Side-chain swaps in a nanobody against cold shock protein 2

The starting design was a 122-residue nanobody modelled against a sheet face and adjoining loops of cold shock protein 2 from Planctomycetia. All structures and effects described here came from comparing computed models, and none was measured.

Target: MSQGTIKKLTDKGFGFIQGERGDIFFHLSSCDDCQFDDLREGQLVEYTEGQGPKGPRAENVRLIEG

Starting nanobody: QVQLQESGGGLVQAGGSLRLSCAVSGSIFSEYFMGWYRQAPGKQREFVASIDWGGMAGYRDSVKGRFTISRDNAKNTVYLQMNSLKPEDTAVYYCNAPLLDLRLSTILGDYWGQGTQVTVSS

This is the structural model for those sequences.
């Protein structure tokens, strides 16, 4: 599991997380135990680094409370 | 330059089905993350569904299980299959094609269709 900060959220069902190795894309289908619409820029998240058709993406994205 | 044309809207009874199509021209379709949005009278445009370059789909909660987004790269077309329609689904539906730069975490271009009316009567 990696940790990062939500850097950008769009109204198009995707966003970017500022992670340890740079920004990483995620799609709303990768949200675990949370709703994409409840996410806010600046929140801490954990995620698994995965691979998509355009390169790395975040999977299993979930909020880190606190 | 990039043009999106929606079709398939119309008037349907509650519980019915419609399939919307969005044809994309003027650019390389496979480069686009695709989405459907809707706007009811007096309301803000809202996200309905999106589909990534590899076909992974995501939905707003209120349509999950009823709507299906899909893409056909050979036909340069994205679809929205709408089942179990409710009067609350009445809106103009818009197709959207943002061109993303994943390295810069930004949208390079953001293209929209003209919209197609869906009216669901009770």
């Amino acid at each position: 599991m990696s940790q990062g900060t939500i850097k950008k959220l769009t109204d198009k069902g995707f966003g970017f997380i500022q992670g340890e190795r740079g920004d990483i894309f995620f799609h709303l289908s990768s949200c675990d135990d949370c709703q994409f619409d409840d996410l806010r820029e600046g929140q801490l998240v954990e995620y698994t680094e995965g691979q998509g058709p355009k390169g790395p993406r975040a999977e299993n994205v979930r909020l880190i409370e606190g | 330059q990039v043009q999106l044309q929606e079709s398939g809207g119309g008037l349907v009874q509650a519980g019915g089905s419609l399939r919307l199509s969005c044809a994309v021209s003027g650019s390389i379709f496979s480069e686009y993350f695709m989405g459907w949005y809707r706007q009811a009278p007096g309301k803000q445009r809202e996200f309905v569904a999106s589909i990534d370059w590899g076909g992974m789909a995501g939905y707003r909660d209120s349509v999950k299980g009823r709507f299906t987004i899909s893409r056909d790269n050979a036909k340069n077309t994205v679809y929205l299959q709408m089942n179990s329609l409710k009067p609350e689904d009445t809106a103009v539906y818009y197709c959207n094609a943002p061109l993303l730069d994943l390295r810069l975490s930004t949208i390079l271009g953001d293209y929209w269709g003209q919209g197609t009316q869906v009216t669901v009567s009770s």

Residues are numbered sequentially along each chain, not by an antibody scheme. Nanobody F33, W53, L100, L102 and I107 covered an exposed aromatic patch formed by target F14, F16, F25 and H27. Target K12 lay among nanobody Y37, F47, S50, N96, P98, I107 and D110. Toward the edges, nanobody E31 paired with target K54, and nanobody D52 with target R57. Each variant was compared with the parent sequence, the best design up to that point.

1. F33→V in CDR1, with W53→F and M56→R in CDR2, left predicted affinity essentially unchanged, and the parent sequence was kept. V33 still touched target F14 and F25 but no longer H27, while F53 preserved the tryptophan's contacts. R56 paired with target E59 but also approached the positive R57, so gains and losses may have cancelled.

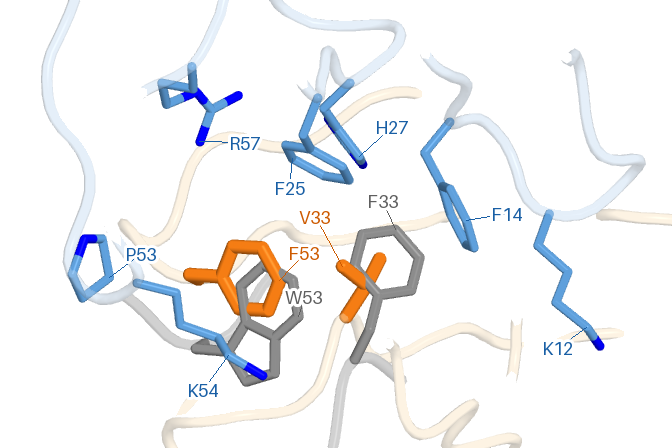
W53→F and F33→V near target F14, F25, H27, P53 and K54, with old side chains gray, new ones orange and target residues blue. Throughout, dashed lines are the polar contacts of just the one model drawn; only those that persist from model to model count as bonds in the text.

2. With G54→D, G55→A and M56→F in CDR2, predicted affinity increased, and this variant became the parent sequence. G54 and M56 had only grazed the target. D54 now rested against target P53 and formed a salt bridge with R57, F56 lay against that same arginine, and A55 made no steady contact. A carboxylate and an aromatic ring both suit arginine's flat, charged tip, although no single swap could be credited.

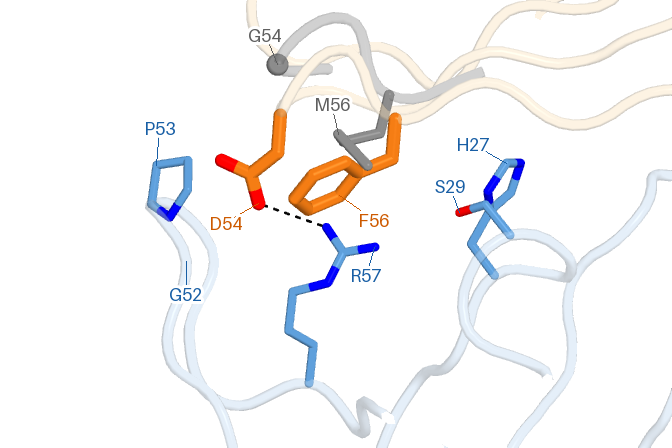
M56→F and G54→D near target H27, S29, P53 and R57.

3. Combining S50→K and I51→L in CDR2 with D110→E in CDR3 made predicted affinity much lower. The complex could not be modelled reliably, so the new contacts were unknown. S50 had hydrogen-bonded to target H27 and the K12 backbone, a site that may have had no room for a long, positive lysine.

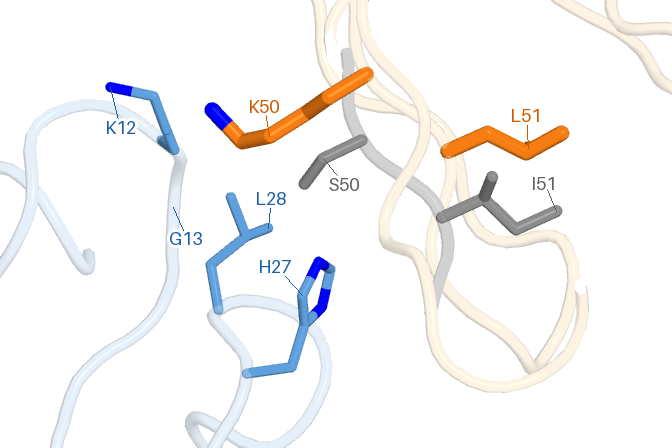
S50→K and I51→L near target K12, G13, H27 and L28.

4. S50→E, D52→Y and D110→L were together expected to reduce affinity greatly, and the nanobody's placement was again uncertain. The swaps replaced the small serine and removed the acids that had paired with target R57 and K12. Any of these changes could have been responsible.

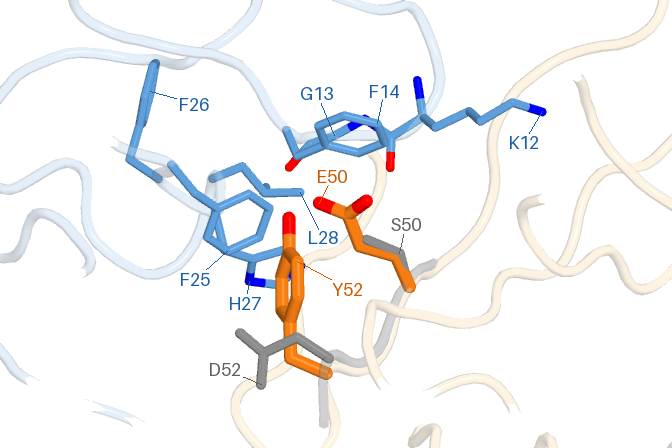
D52→Y and S50→E laid onto the parent's pose, near target K12, F25 and H27.

5. The single CDR1 swap Y32→L produced a large increase in predicted affinity and was carried forward. Neither residue made steady contact with the target, although nanobody L100 regained a contact with target F25 that had been lost in variant 2. The contacts did not explain so large an effect; leucine may have altered how the neighbouring loops settled.

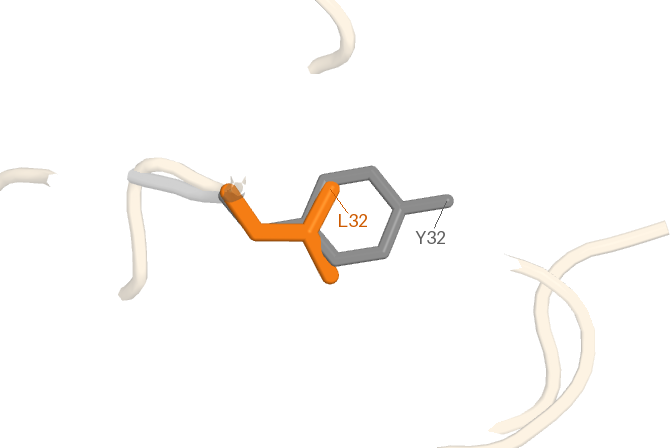
Y32→L, with no target residue close enough to be drawn.

6. For S50→P, F56→N and Y59→F, all in CDR2, predicted affinity was far lower, and no dependable binding arrangement emerged. Proline lacks the hydroxyl of S50 and can distort a strand, while asparagine removed the ring beside target R57. Every replacement of S50 had now fared badly, though always alongside other swaps.

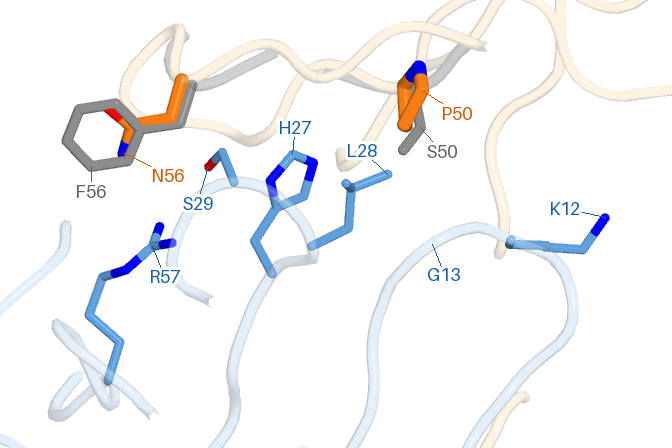
S50→P and F56→N near target K12, H27, S29 and R57.

7. W53→Y and G58→A in CDR2, with P98→I in CDR3, decreased predicted affinity sharply and left the docking uncertain. G58 had lain at the edge of target H27 and L28, and P98 against K12. Since position 53 had accepted phenylalanine in variant 1, added bulk at 58 or 98 was a plausible but unproven cause.

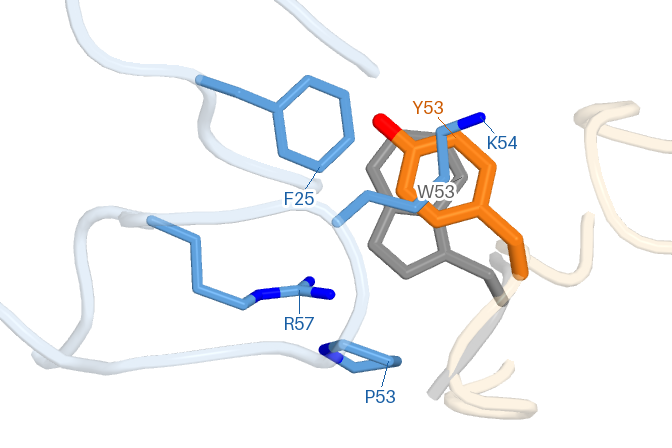
W53→Y near target F25, P53, K54 and R57.

8. P98→A alone in CDR3 was expected to enhance affinity, and it entered the parent sequence. Alanine lay against target K12 as proline had, and nanobody E31 lost a backbone hydrogen bond to target K54. These contacts did not account for the gain, but a smaller, less constrained residue may have fitted better beside the lysine.

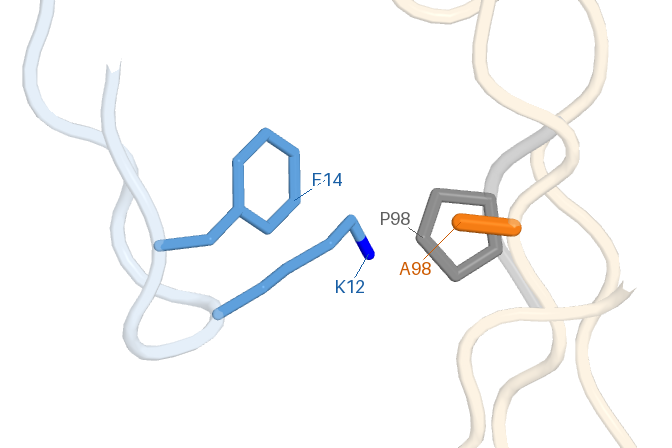
P98→A near target K12 and F14.

9. After D110→P in CDR3, predicted affinity decreased steeply. Proline still touched target K12 but could not replace the aspartate's salt bridge. Nanobody N96 and A98 also lost their contacts with K12, and the S105 backbone lost its hydrogen bond to target K8, suggesting that both charge pairing and loop shape had suffered.

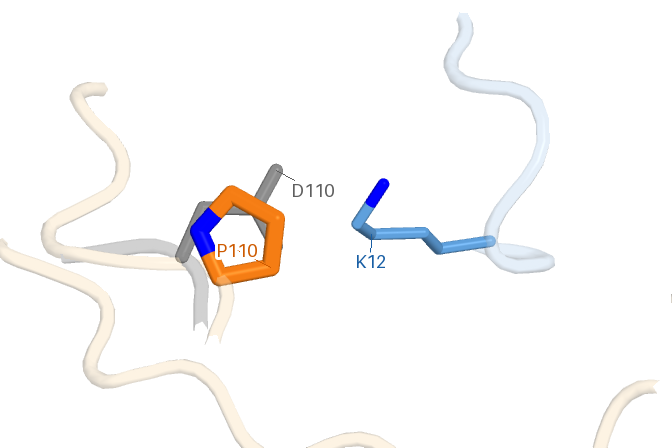
D110→P beside target K12.

10. W53→Q in CDR2 gave a much lower predicted affinity. Tryptophan had spanned target F25, P53 and K54, whereas glutamine reached only K54. A flexible polar chain was probably a poor substitute for a broad ring on this largely nonpolar surface.

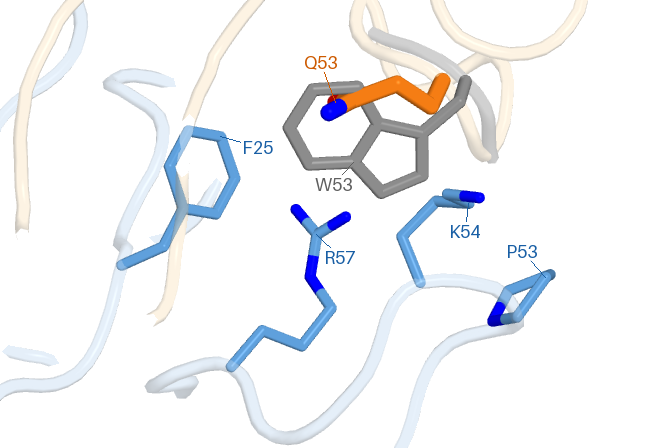
W53→Q near target F25, P53, K54 and R57.

11. When D54→G and F56→N in CDR2 were combined with A98→N in CDR3, predicted affinity decreased. G54 gave up the salt bridge to target R57, and N56 only brushed that residue. N98 added a hydrogen bond to target K12, but nanobody F33 and I107 lost contact with the lysine. The new bond evidently did not make up for these losses.

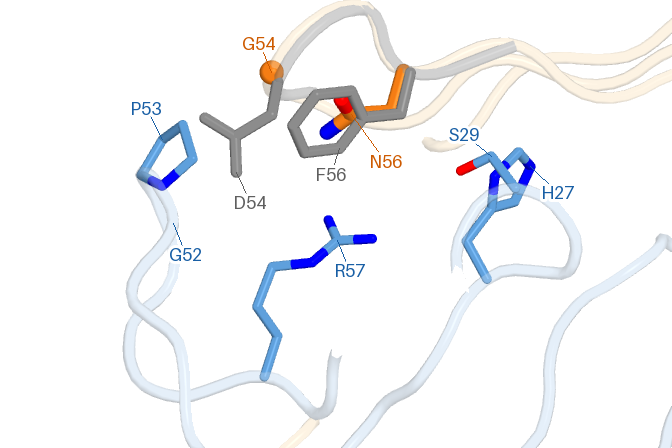
F56→N and D54→G near target H27, S29, P53 and R57.

12. I51→M in CDR2, with T106→S and I107→D in CDR3, was expected to reduce affinity substantially. Positions 51 and 106 remained marginal to the interface. I107 had lain against target K12 and F14, but aspartate made no steady contact, and nanobody N96 lost its hydrogen bond to K12. The missing hydrophobic side chain was the likeliest cause.

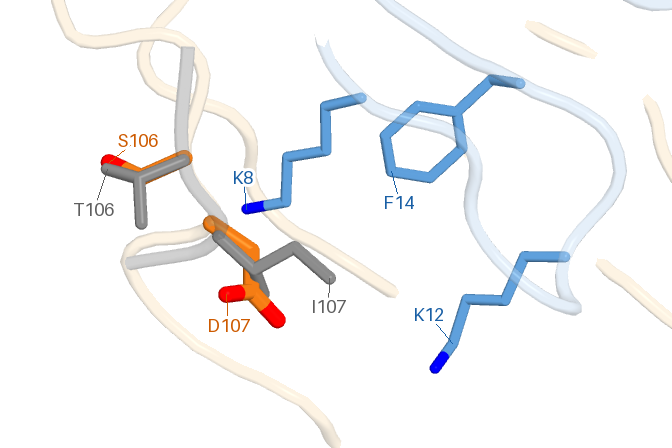
I107→D and T106→S near target K8, K12 and F14.

13. Y59→F in CDR2 made no appreciable difference to predicted affinity and was not adopted. Both rings only skimmed target L28, so the hydroxyl appeared dispensable. This also made the swap an unlikely explanation for variant 6.

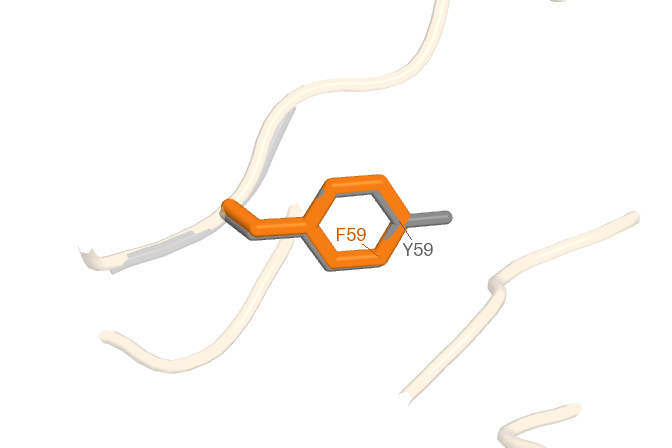
Y59→F, with no target residue close enough to be drawn.

14. With F56→L in CDR2 and S105→K and I107→Q in CDR3, predicted affinity was far lower. L56 left target R57 and made a backbone hydrogen bond to H27. K105 stayed against target F16 and D23 but lacked the serine's hydrogen bonds to D23 and K8. Q107 lost target F14 and scarcely reached K12, while nanobody F33 and L100 both lost target F25. Poorer coverage of the aromatic patch probably contributed.

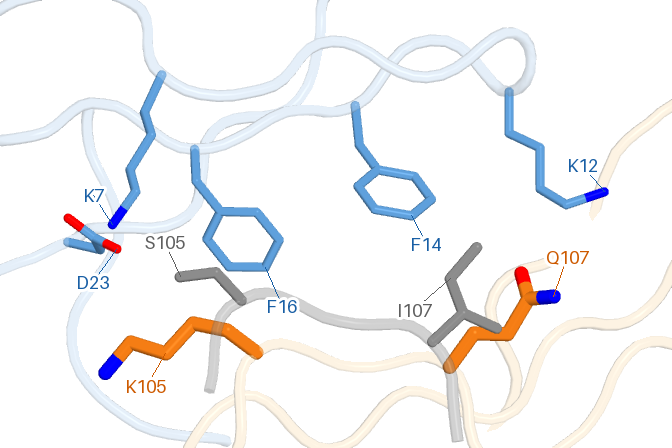
S105→K and I107→Q near target K12, F14, F16 and D23.

15. The conservative CDR2 swap D52→E decreased predicted affinity. Glutamate kept the salt bridge to target R57 and added contacts with F25, H27 and P53, but nanobody D54 lost its own bridge to R57. The longer chain may have disturbed the sharing of the arginine, and a new bridge from nanobody E31 to target K54 did not compensate.

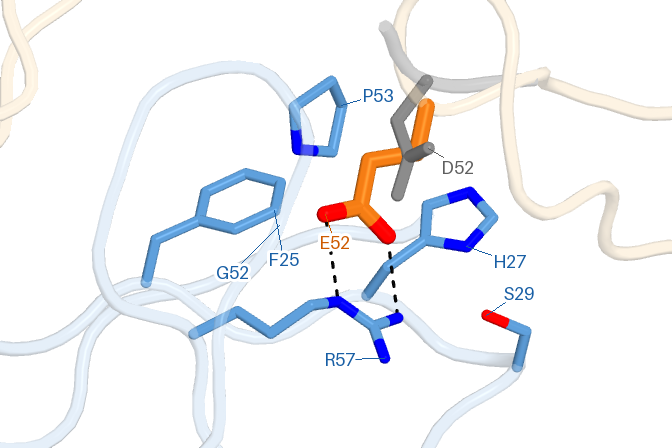
D52→E near target F25, H27, P53 and R57.

16. Predicted affinity was lower for F33→N in CDR1. Phenylalanine had touched target K12, F14, F25 and H27, of which asparagine retained only F14. Because valine had been accommodated among the swaps of variant 1, nonpolar character may have mattered more here than the ring itself.

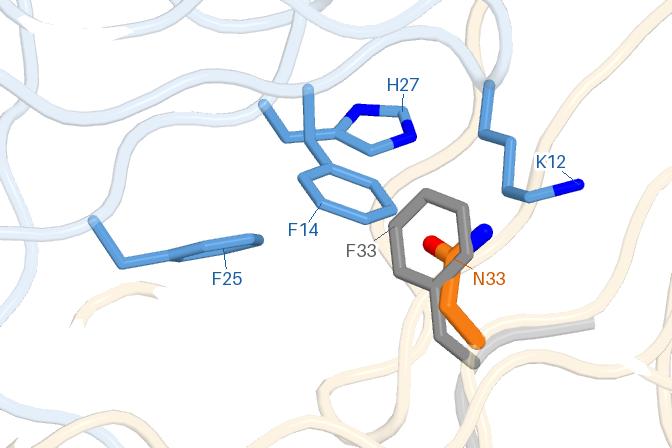
F33→N near target K12, F14, F25 and H27.

17. D52→H in CDR2 caused a large decrease in predicted affinity. Histidine lay against target H27 and formed no salt bridge with R57. Set beside the milder loss with glutamate, this suggested that negative charge mattered most at this position, and length next.

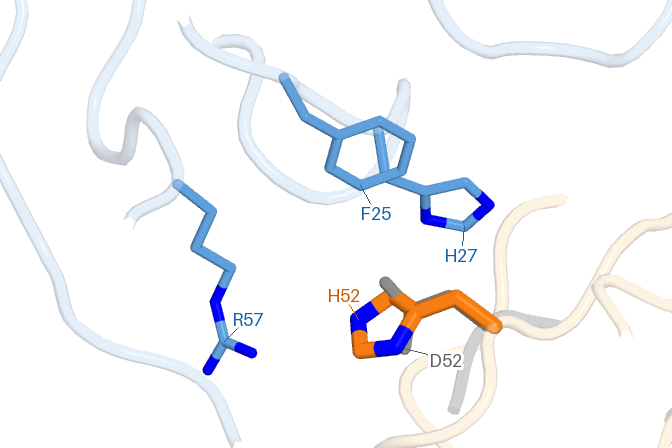
D52→H near target F25, H27 and R57.

18. F56→I and Y59→H in CDR2, with D110→E in CDR3, were expected to reduce affinity. E110 kept the salt bridge to target K12, and H59 remained peripheral. I56 made only glancing contact with target R57, so loss of the ring was a plausible cause, though it was not isolated.

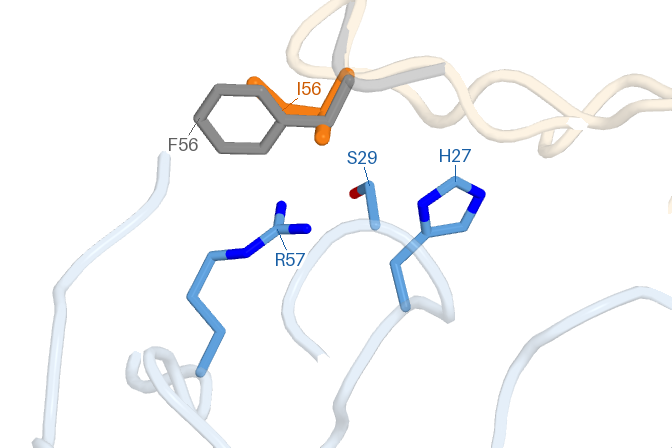
F56→I near target H27, S29 and R57.

The best design overall was variant 8, which carried Y32→L, G54→D, G55→A, M56→F and P98→A. Its interface was modelled with confidence, and its predicted affinity was much higher than that of the starting design.

Final nanobody: QVQLQESGGGLVQAGGSLRLSCAVSGSIFSELFMGWYRQAPGKQREFVASIDWDAFAGYRDSVKGRFTISRDNAKNTVYLQMNSLKPEDTAVYYCNAALLDLRLSTILGDYWGQGTQVTVSS

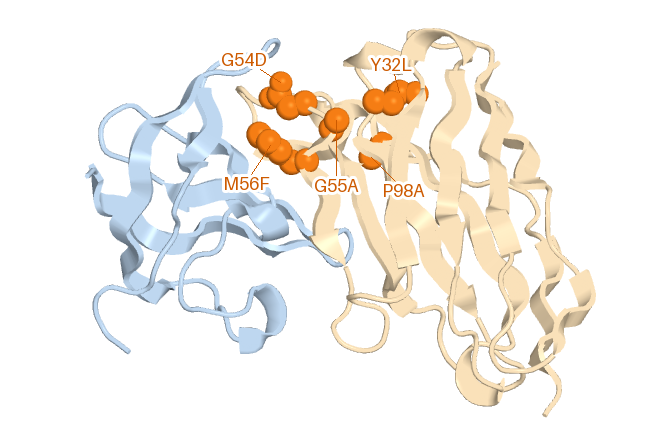
The final complex, with the target pale blue, the nanobody pale orange and the side chains that differ from the start shown as orange spheres.

The predictions favored nonpolar cover for the target's aromatic patch: a hydrophobic residue at nanobody position 33, a large ring at 53 and isoleucine at 107, supported by L100 and L102, which were never varied. Around target K12, they favored an acid at nanobody 110 and a small alanine at 98, with N96 and S50 supplying hydrogen bonds. At target R57, they favored a short aspartate at nanobody 52, accompanied by D54 and F56. Leucine was preferred at nanobody 32 despite making no steady contact.

The models disfavored polar replacements at nanobody 33, 53 and 107, loss of the acid at 52 or 110, and a longer acid at 52. Replacing S50, S105 or F56 also looked unfavorable, although that evidence came only from combined swaps.